# Fitting a minibinder to the surface of VapD

The site on the bacterial endoribonuclease VapD posed a problem of mixed chemistry. A binder had to cover a hydrophobic helical patch while accommodating the acidic, basic and amide side chains around it.

Target sequence: MYAIAFDLKVSDLEQHYSGNSYNNAYGDIKKYLETKGFTRQQGSVYFGDPDQVDAVKCVMAVNALSNQFPWFKQCVTDIRMLRIEENNDLTPAL

Starting minibinder, 67 residues: GLERRREEFEEDREEFAEFAENFSRRPPEDKGRIIRAFAIALALMAEEDDEEYYEALAIYEFLRENQ

This is the structural model for those sequences.
């Protein structure tokens, strides 16, 4: 299973995002990545559906995201693909 | 079945075509970075015996020829 994880710099969003509030940028990204078979796990970490998404589709999705939203490249400070061997819920350790 | 597999194949073709079209419009320095990221992902697909590997390999070869 693969995930895309990214960080955005808020000052860059305020400068480059044209919407009413820079918080809407996260909503736009979420809606777009959901069309590519990703689901937001927490924060800006998106898990790809293992039936739809492989490593190459992660690269293509990031490229497509940057084409769909030209402001994204200006605002991203880090973006990476993570190969996940296990995704374990740690709620029981609370 | 055969109908669902054909639909999935056509969706993948459209996604690859869109990616390749965008790649062809990028400046040369961007093409170099993008093809390297694609190559890393392709190697992971090979390691995992991903059934889509040979389709992705064909796209990779296209990108190399159109740098």
């Amino acid at each position: 299973m693969y995930a895309i994880a990214f960080d955005l710099k808020v000052s860059d969003l305020e400068q480059h995002y044209s919407g009413n509030s820079y918080n809407n940028a996260y909503g736009d990204i979420k809606k777009y990545l959901e069309t590519k078979g990703f689901t937001r796990q927490q924060g800006s970490v998106y898990f790809g559906d293992p039936d739809q998404v492989d490593a190459v589709k992660c690269v293509m999705a990031v490229n497509a995201l940057s084409n769909q939203f030209p402001w994204f490249k200006q605002c991203v400070t880090d973006i990476r693909m993570l190969r996940i061997e296990e995704n374990n819920d740690l709620t029981p350790a609370l | 079945g055969l109908e669902r597999r054909r639909e999935e194949f056509e969706e993948d073709r459209e996604e690859f075509a869109e990616f390749a079209e965008n790649f062809s419009r990028r400046p040369p320095e961007d093409k170099g970075r993008i093809i390297r990221a694609f190559a890393i992902a392709l190697a992971l697909m090979a390691e995992e015996d991903d059934e889509e590997y040979y389709e992705a390999l064909a796209i990779y070869e296209f990108l190399r020829e159109n740098q």

All structures and binding outcomes here came from computation, not experiment.

In the starting model, binder helices 2 and 3 covered target Ala55, Val56, Val59 and Met60. Target Tyr2 and Arg83 formed one edge of the site, Asp54 and Lys57 a charged rim, and Asn63, Asn67 and Lys73 a polar flank. Each step was made on, and compared with, the baseline, meaning the best design so far. Substitutions were carried forward only when they improved on it.

## The hydrophobic patch and the Arg83 edge

Step 1. As a result of p.Arg33Phe/p.Leu44Tyr, predicted affinity was lost. Binder Phe33 removed a positive charge near target Lys73 but found no stable partner. Binder Tyr44 kept leucine's contacts with target Tyr2 and Ala55 and added Met81 and Arg83, while binder Asn22 lost its hydrogen bond to target Asn67. Broader contact apparently did not mean a better fit.

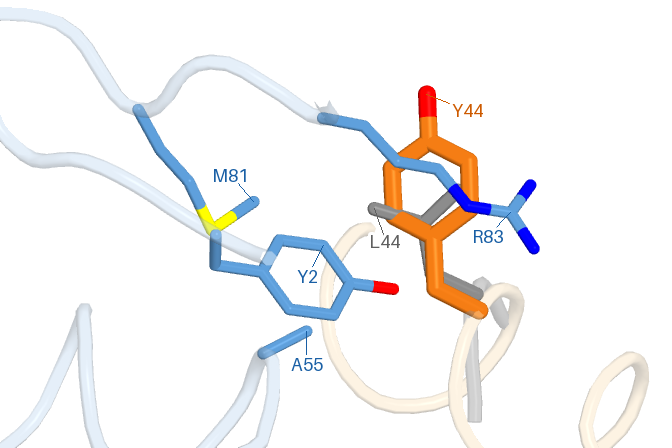
Binder p.Leu44Tyr, with the old side chain gray, the new one orange, and target Tyr2, Ala55, Met81 and Arg83 blue. Throughout, dashed lines are the polar contacts of just the one model drawn; a bond that most other predictions lack is treated as absent in the text.

Step 2. After p.Phe38Leu/p.Glu47Gln, the computed affinity was far lower. Binder Phe38 had rested on target Val56 and Met60, and binder Glu47 had formed a salt bridge with target Arg83. The variant could not be placed reliably, so the cost may have come from losing the ring, the charge or both.

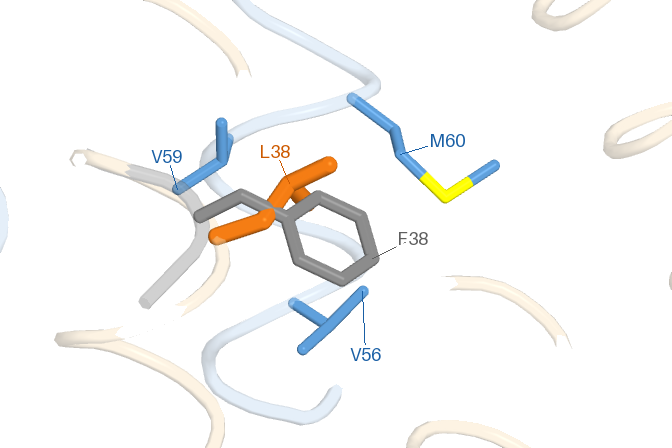
Binder p.Phe38Leu beside target Val56, Val59 and Met60.

Step 3. In our computational screen, p.Glu15Gly/p.Glu48Met was predicted to weaken binding. Binder Gly15 kept little of glutamate's contact with target Met60. Binder Glu48 had hydrogen-bonded to target Tyr2 and paired with target Arg83, whereas methionine merely lay against that arginine. The salt bridge from binder Glu47 also disappeared, suggesting that nonpolar contact was a poor replacement for this polar network.

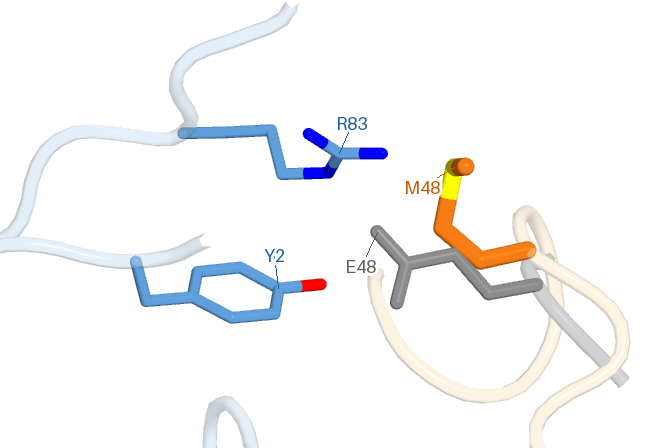
Binder p.Glu48Met with target Tyr2 and Arg83.

Step 4. As a result of p.Ala37Ile/p.Ala41Leu, much of the predicted affinity was lost. Binder Ala37 had sat against target Val59, and binder Ala41 against target Ala55 and Val56. Alanine lets helices approach closely, so crowding was a plausible cause, although no dependable complex emerged to confirm it.

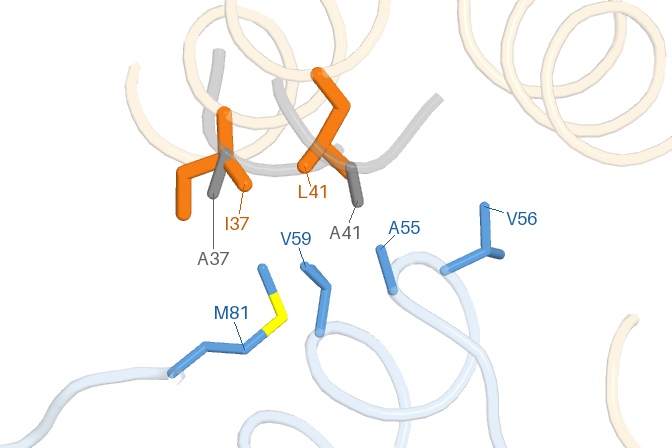
Binder p.Ala37Ile/p.Ala41Leu facing target Ala55, Val56, Val59 and Met81.

Step 5. After p.Glu18Met/p.Glu47Val, the expected affinity was lower. Binder Glu18 had only grazed target Lys36, and neither new side chain held a lasting contact. Valine removed the salt bridge from position 47 to target Arg83, and binder Glu48 lost its hydrogen bond to target Tyr2, hinting that the neighbouring glutamates worked together.

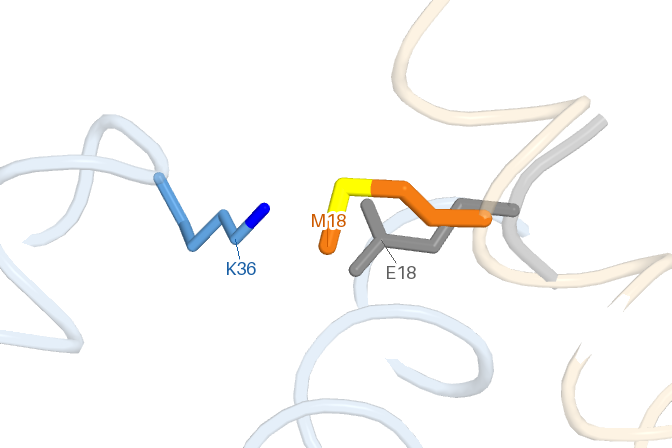
Binder p.Glu18Met near target Lys36.

Step 6. The pair p.Phe38Val/p.Glu48Gln was predicted to weaken binding severely. No trustworthy binding mode remained. Valine probably could not span target Val56 and Met60 as the ring had, and glutamine, though able to hydrogen-bond, lacked the charge to pair with target Arg83.

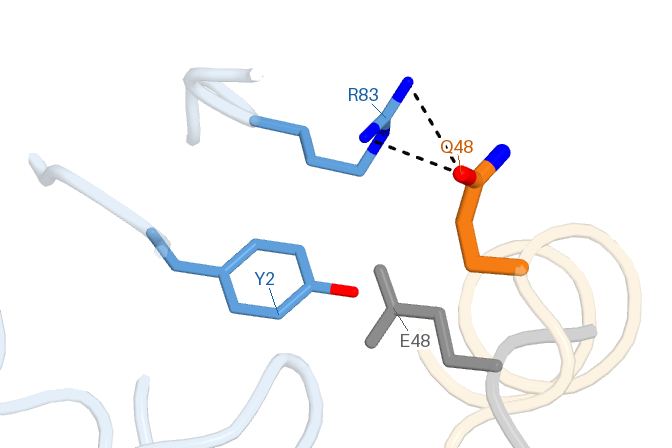
Binder p.Glu48Gln with target Tyr2 and Arg83.

## The Asp54 rim and the helix bearing Met60

Step 7. As a result of p.Asn22Asp/p.Met45Leu, predicted affinity was neither clearly gained nor lost. Binder Asp22 kept a hydrogen bond to target Asn67 and added one to Asn63. Binder Leu45 reached target Ala55 as well as methionine's partners, Asp54 and Val56. Elsewhere, binder Glu15 paired with target Lys57, and binder Phe16 met target Val56. These additions brought no evident net benefit, and neither substitution was kept.

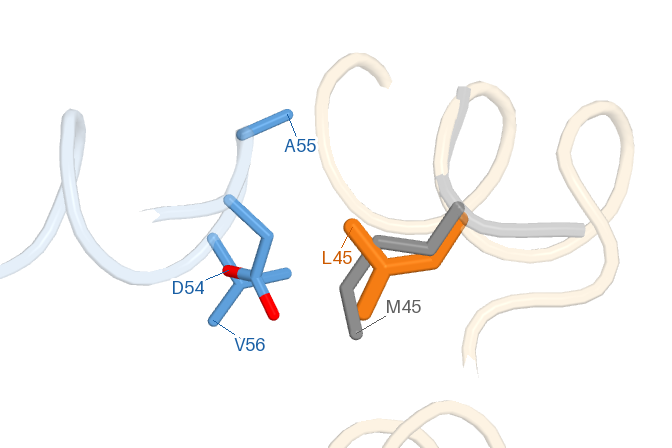
Binder p.Met45Leu beside target Asp54, Ala55 and Val56.

Step 8. After p.Glu18Asp/p.Phe19Trp, the modelled affinity was much lower. Binder Phe19 had lain against target Met60 and Asn63, while binder Glu18 scarcely reached target Lys36. The larger indole may not have fitted, but the variant's placement was too uncertain to tell.

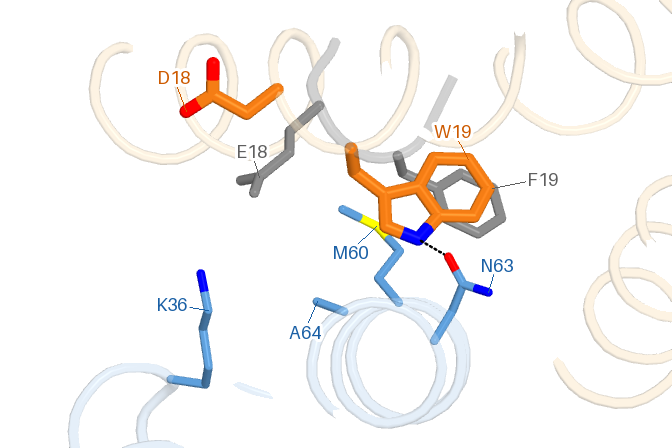
Binder p.Glu18Asp/p.Phe19Trp with target Lys36, Met60, Asn63 and Ala64.

Step 9. In our screen, p.Pro27Ser/p.Asp50His was predicted to leave binding about unchanged. Binder position 27 had no regular partner before or after. Binder His50 replaced a like-charge approach to target Asp54 with direct contact, yet this seemingly sensible exchange did not displace the baseline.

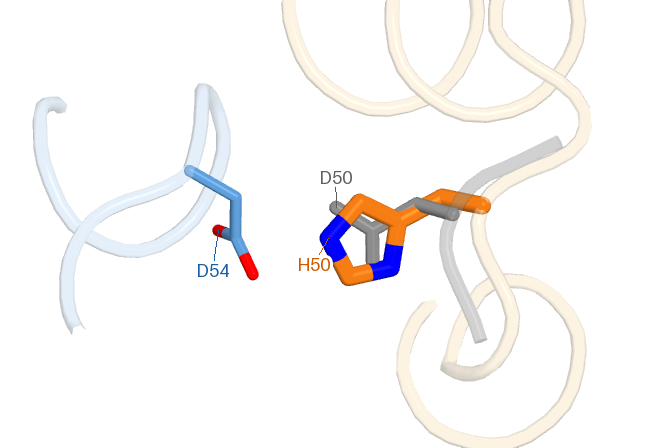
Binder p.Asp50His near target Asp54.

Step 10. As a result of p.Asn22Asp/p.Phe38Met, predicted affinity fell sharply. The binder had no well-defined position on the target. Since binder Asp22 had been tolerated in step 7, suspicion fell on position 38. Leucine, valine and now methionine had each accompanied a large loss, suggesting that the ring mattered, either against target Val56 and Met60 or within the binder's own fold.

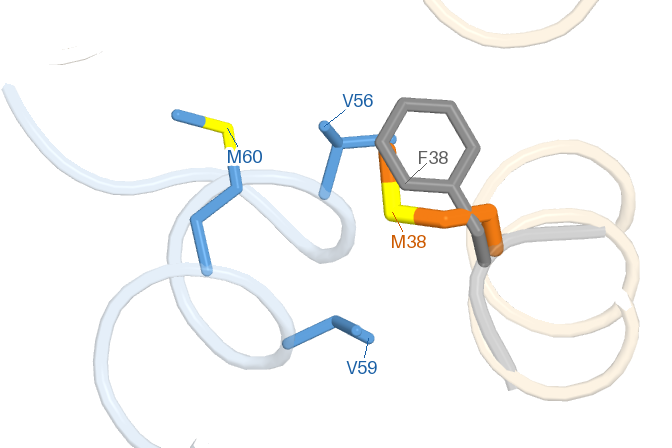
Binder p.Phe38Met facing target Val56, Val59 and Met60.

Step 11. After p.Asp12Tyr/p.Arg26Lys, the predicted affinity was higher. Binder Asp12 had offered a salt bridge to target Lys57; tyrosine instead hydrogen-bonded to target Asp54 and lay across Asp54, Lys57 and Met60. Binder Glu11 took up pairing with that lysine, and binder Glu18 gained a hydrogen bond to target Tyr32.

Binder Arg26 had sat near the like charge of target Lys73, whereas lysine hydrogen-bonded to target Asn67 in place of binder Asn22. Wider coverage and less repulsion could both have helped, and both substitutions entered the baseline.

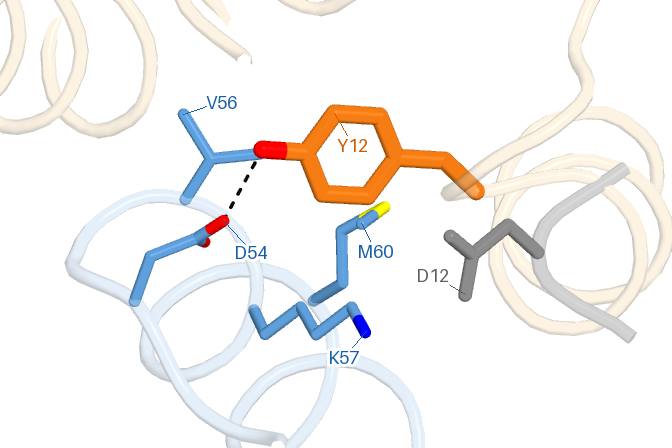
Binder p.Asp12Tyr with target Asp54, Val56, Lys57 and Met60.

## Binder helix 3 and its surroundings

Step 12. The pair p.Glu15Thr/p.Glu48Asp was predicted to weaken binding. Binder Thr15 still touched target Met60 but gave up glutamate's contact and salt bridge with target Lys57. Binder Asp48 kept its charge yet no longer engaged target Tyr2 or Arg83. Aspartate is one methylene shorter, so reach appeared to matter alongside charge.

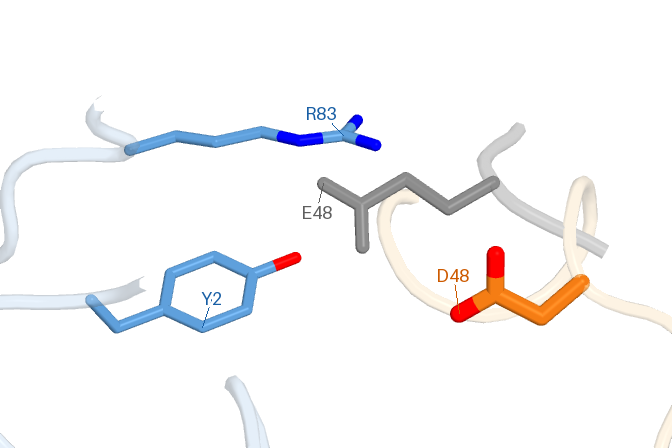
Binder p.Glu48Asp with target Tyr2 and Arg83.

Step 13. As a result of p.Met45Leu/p.Glu52Asn, predicted affinity was gained. Binder Leu45 again added target Ala55 to the contacts with Asp54 and Val56. Binder Asn52 only brushed target Asp54, as glutamate had, but without a negative charge. Both joined the baseline. Closer packing may have contributed, but leucine had also appeared in the neutral step 7 and could not be credited alone.

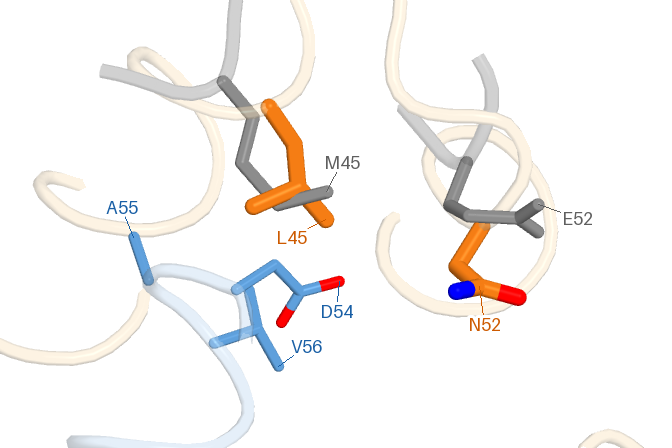
Binder p.Met45Leu/p.Glu52Asn beside target Asp54, Ala55 and Val56.

Step 14. After p.Tyr12Ile/p.Ala41Ile, the computed affinity was far lower. Binder Ile12 lost tyrosine's hydrogen bond and packing, hardly reaching target Asp54. Binder Ile41 added target Val59 to alanine's contacts, but its neighbours shifted: binder Phe38 moved from target Val56 to Val59, and binder Leu44 and Leu45 left target Ala55 and Asp54, respectively. The extra bulk may have unseated helix 3. New contacts from binder Glu48 and Asn52 did not compensate.

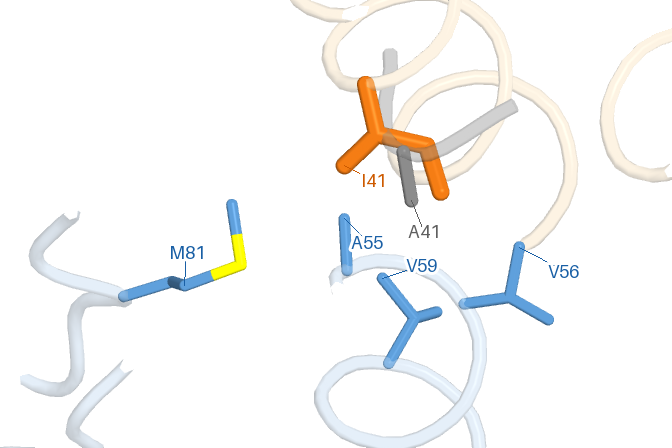
Binder p.Ala41Ile facing target Ala55, Val56, Val59 and Met81.

Step 15. In our screen, p.Leu2Asp/p.Glu61Leu was predicted to weaken binding. These positions, in binder helices 1 and 4, made no persistent target contact in either form, so the contacts did not explain the result.

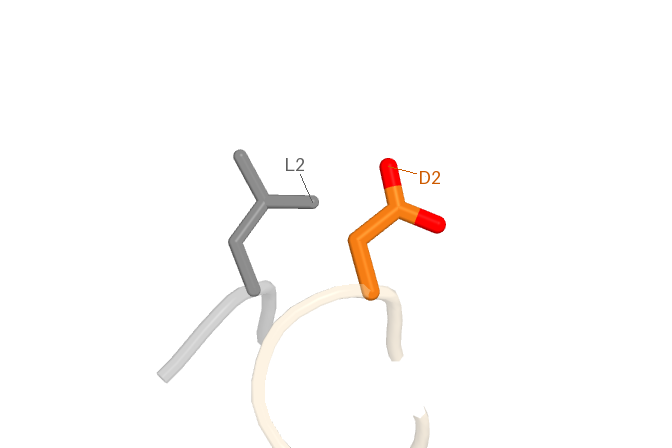
Binder p.Leu2Asp, with no target residue close enough to draw.

Step 16. As a result of p.Phe19Arg/p.Glu48Leu, a great deal of predicted affinity was lost. The complex could not be modelled with confidence. Arginine put a charge where a ring had covered target Met60 and Asn63, while leucine removed the carboxylate serving target Tyr2 and Arg83. Either mismatch could have been responsible.

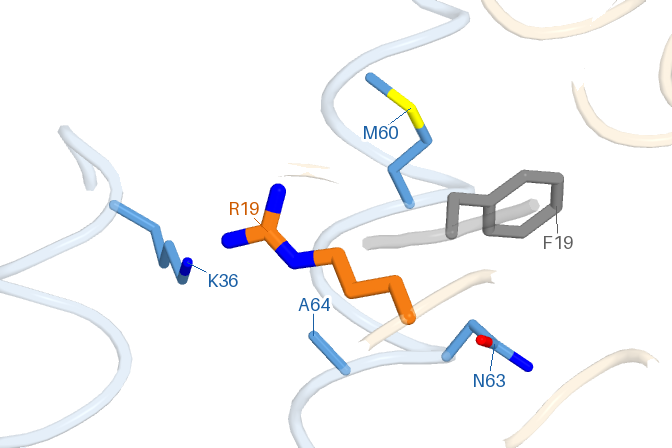
Binder p.Phe19Arg laid onto the earlier design's pose, with target Lys36, Met60, Asn63 and Ala64.

Step 17. After p.Tyr12Lys/p.Leu44Glu, the expected affinity was much lower. Binder Lys12 retained none of tyrosine's stable contacts. Binder Glu44 stayed against target Ala55, traded packing for a hydrogen bond at target Tyr2, and paired with target Arg83. Binder Glu47 lost its own bridge to that arginine, so the new acid seemed to compete for an occupied partner.

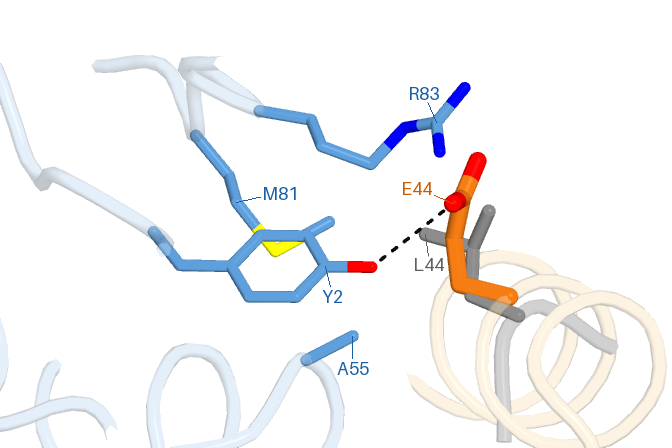
Binder p.Leu44Glu with target Tyr2, Ala55, Met81 and Arg83.

Step 18. The pair p.Arg4Tyr/p.Leu45Arg was predicted to weaken binding. Binder position 4 lost only a glancing contact with target Asp51. Binder Arg45 formed a salt bridge with target Asp54 but abandoned leucine's packing on Asp54, Ala55 and Val56, and binder Leu44 left target Tyr2. The lost packing probably outweighed the new ion pair, even though binder Asp50 no longer sat close to target Asp54.

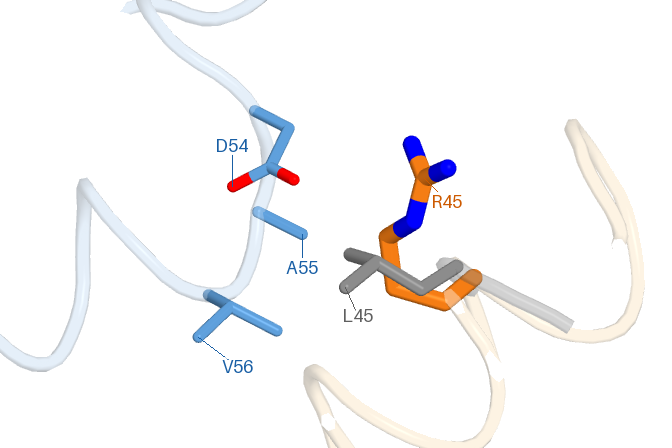
Binder p.Leu45Arg beside target Asp54, Ala55 and Val56.

Step 19. As a result of p.Ile34Leu/p.Glu51Pro, predicted affinity was gained. Binder Leu34 lightly touched target Val59 and Asn63, where isoleucine had grazed only the latter. Binder loop position 51 still had no regular partner, and binder Lys26 lost its hydrogen bond to target Asn67. The contacts did not account for the gain, though proline may have stiffened the loop. Both substitutions were kept.

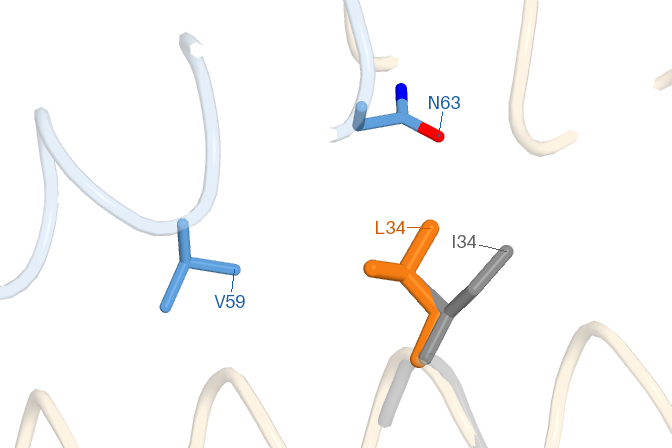
Binder p.Ile34Leu near target Val59 and Asn63.

## The whole interface

The best design carried p.Asp12Tyr/p.Arg26Lys/p.Ile34Leu/p.Met45Leu/p.Glu51Pro/p.Glu52Asn. It was predicted to bind far better than the starting minibinder, with a confidently modelled interface.

Final sequence: GLERRREEFEEYREEFAEFAENFSRKPPEDKGRLIRAFAIALALLAEEDDPNYYEALAIYEFLRENQ

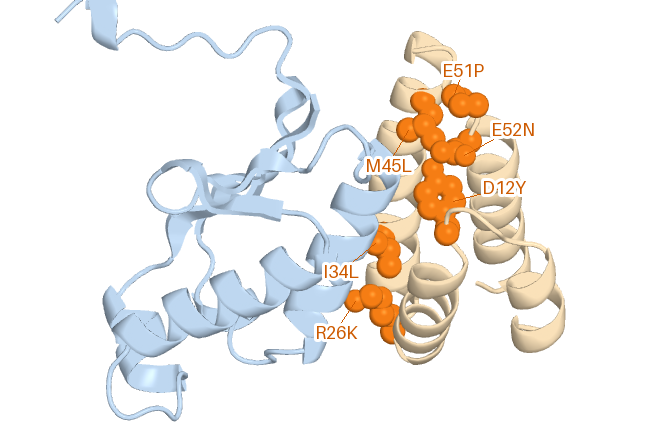
The final complex, with the target pale blue, the binder pale orange, and side chains that differ from the start as orange spheres.

The predictions favored a closely fitted hydrophobic centre, although paired substitutions made each positional preference an inference. Binder Phe19 covered target Met60 and Asn63, binder Phe38 met target Val56, and binder Leu44 and Leu45 lay against target Ala55 and its neighbours. Small alanines were preferred at binder positions 37 and 41.

Around that centre, they favored side chains long enough to reach polar partners. Binder Tyr12 combined packing with a hydrogen bond to target Asp54. Binder Glu11 and Glu15 paired with target Lys57, and binder Glu47 and Glu48 with target Arg83, with Glu48 also hydrogen-bonding to target Tyr2.

In the binder, the predictions argued against replacing Phe19, Phe38 or Tyr12, enlarging the two alanines, neutralizing Glu47 or Glu48, shortening Glu15 or Glu48, and placing charges at positions 44 and 45, even when those charges formed new salt bridges.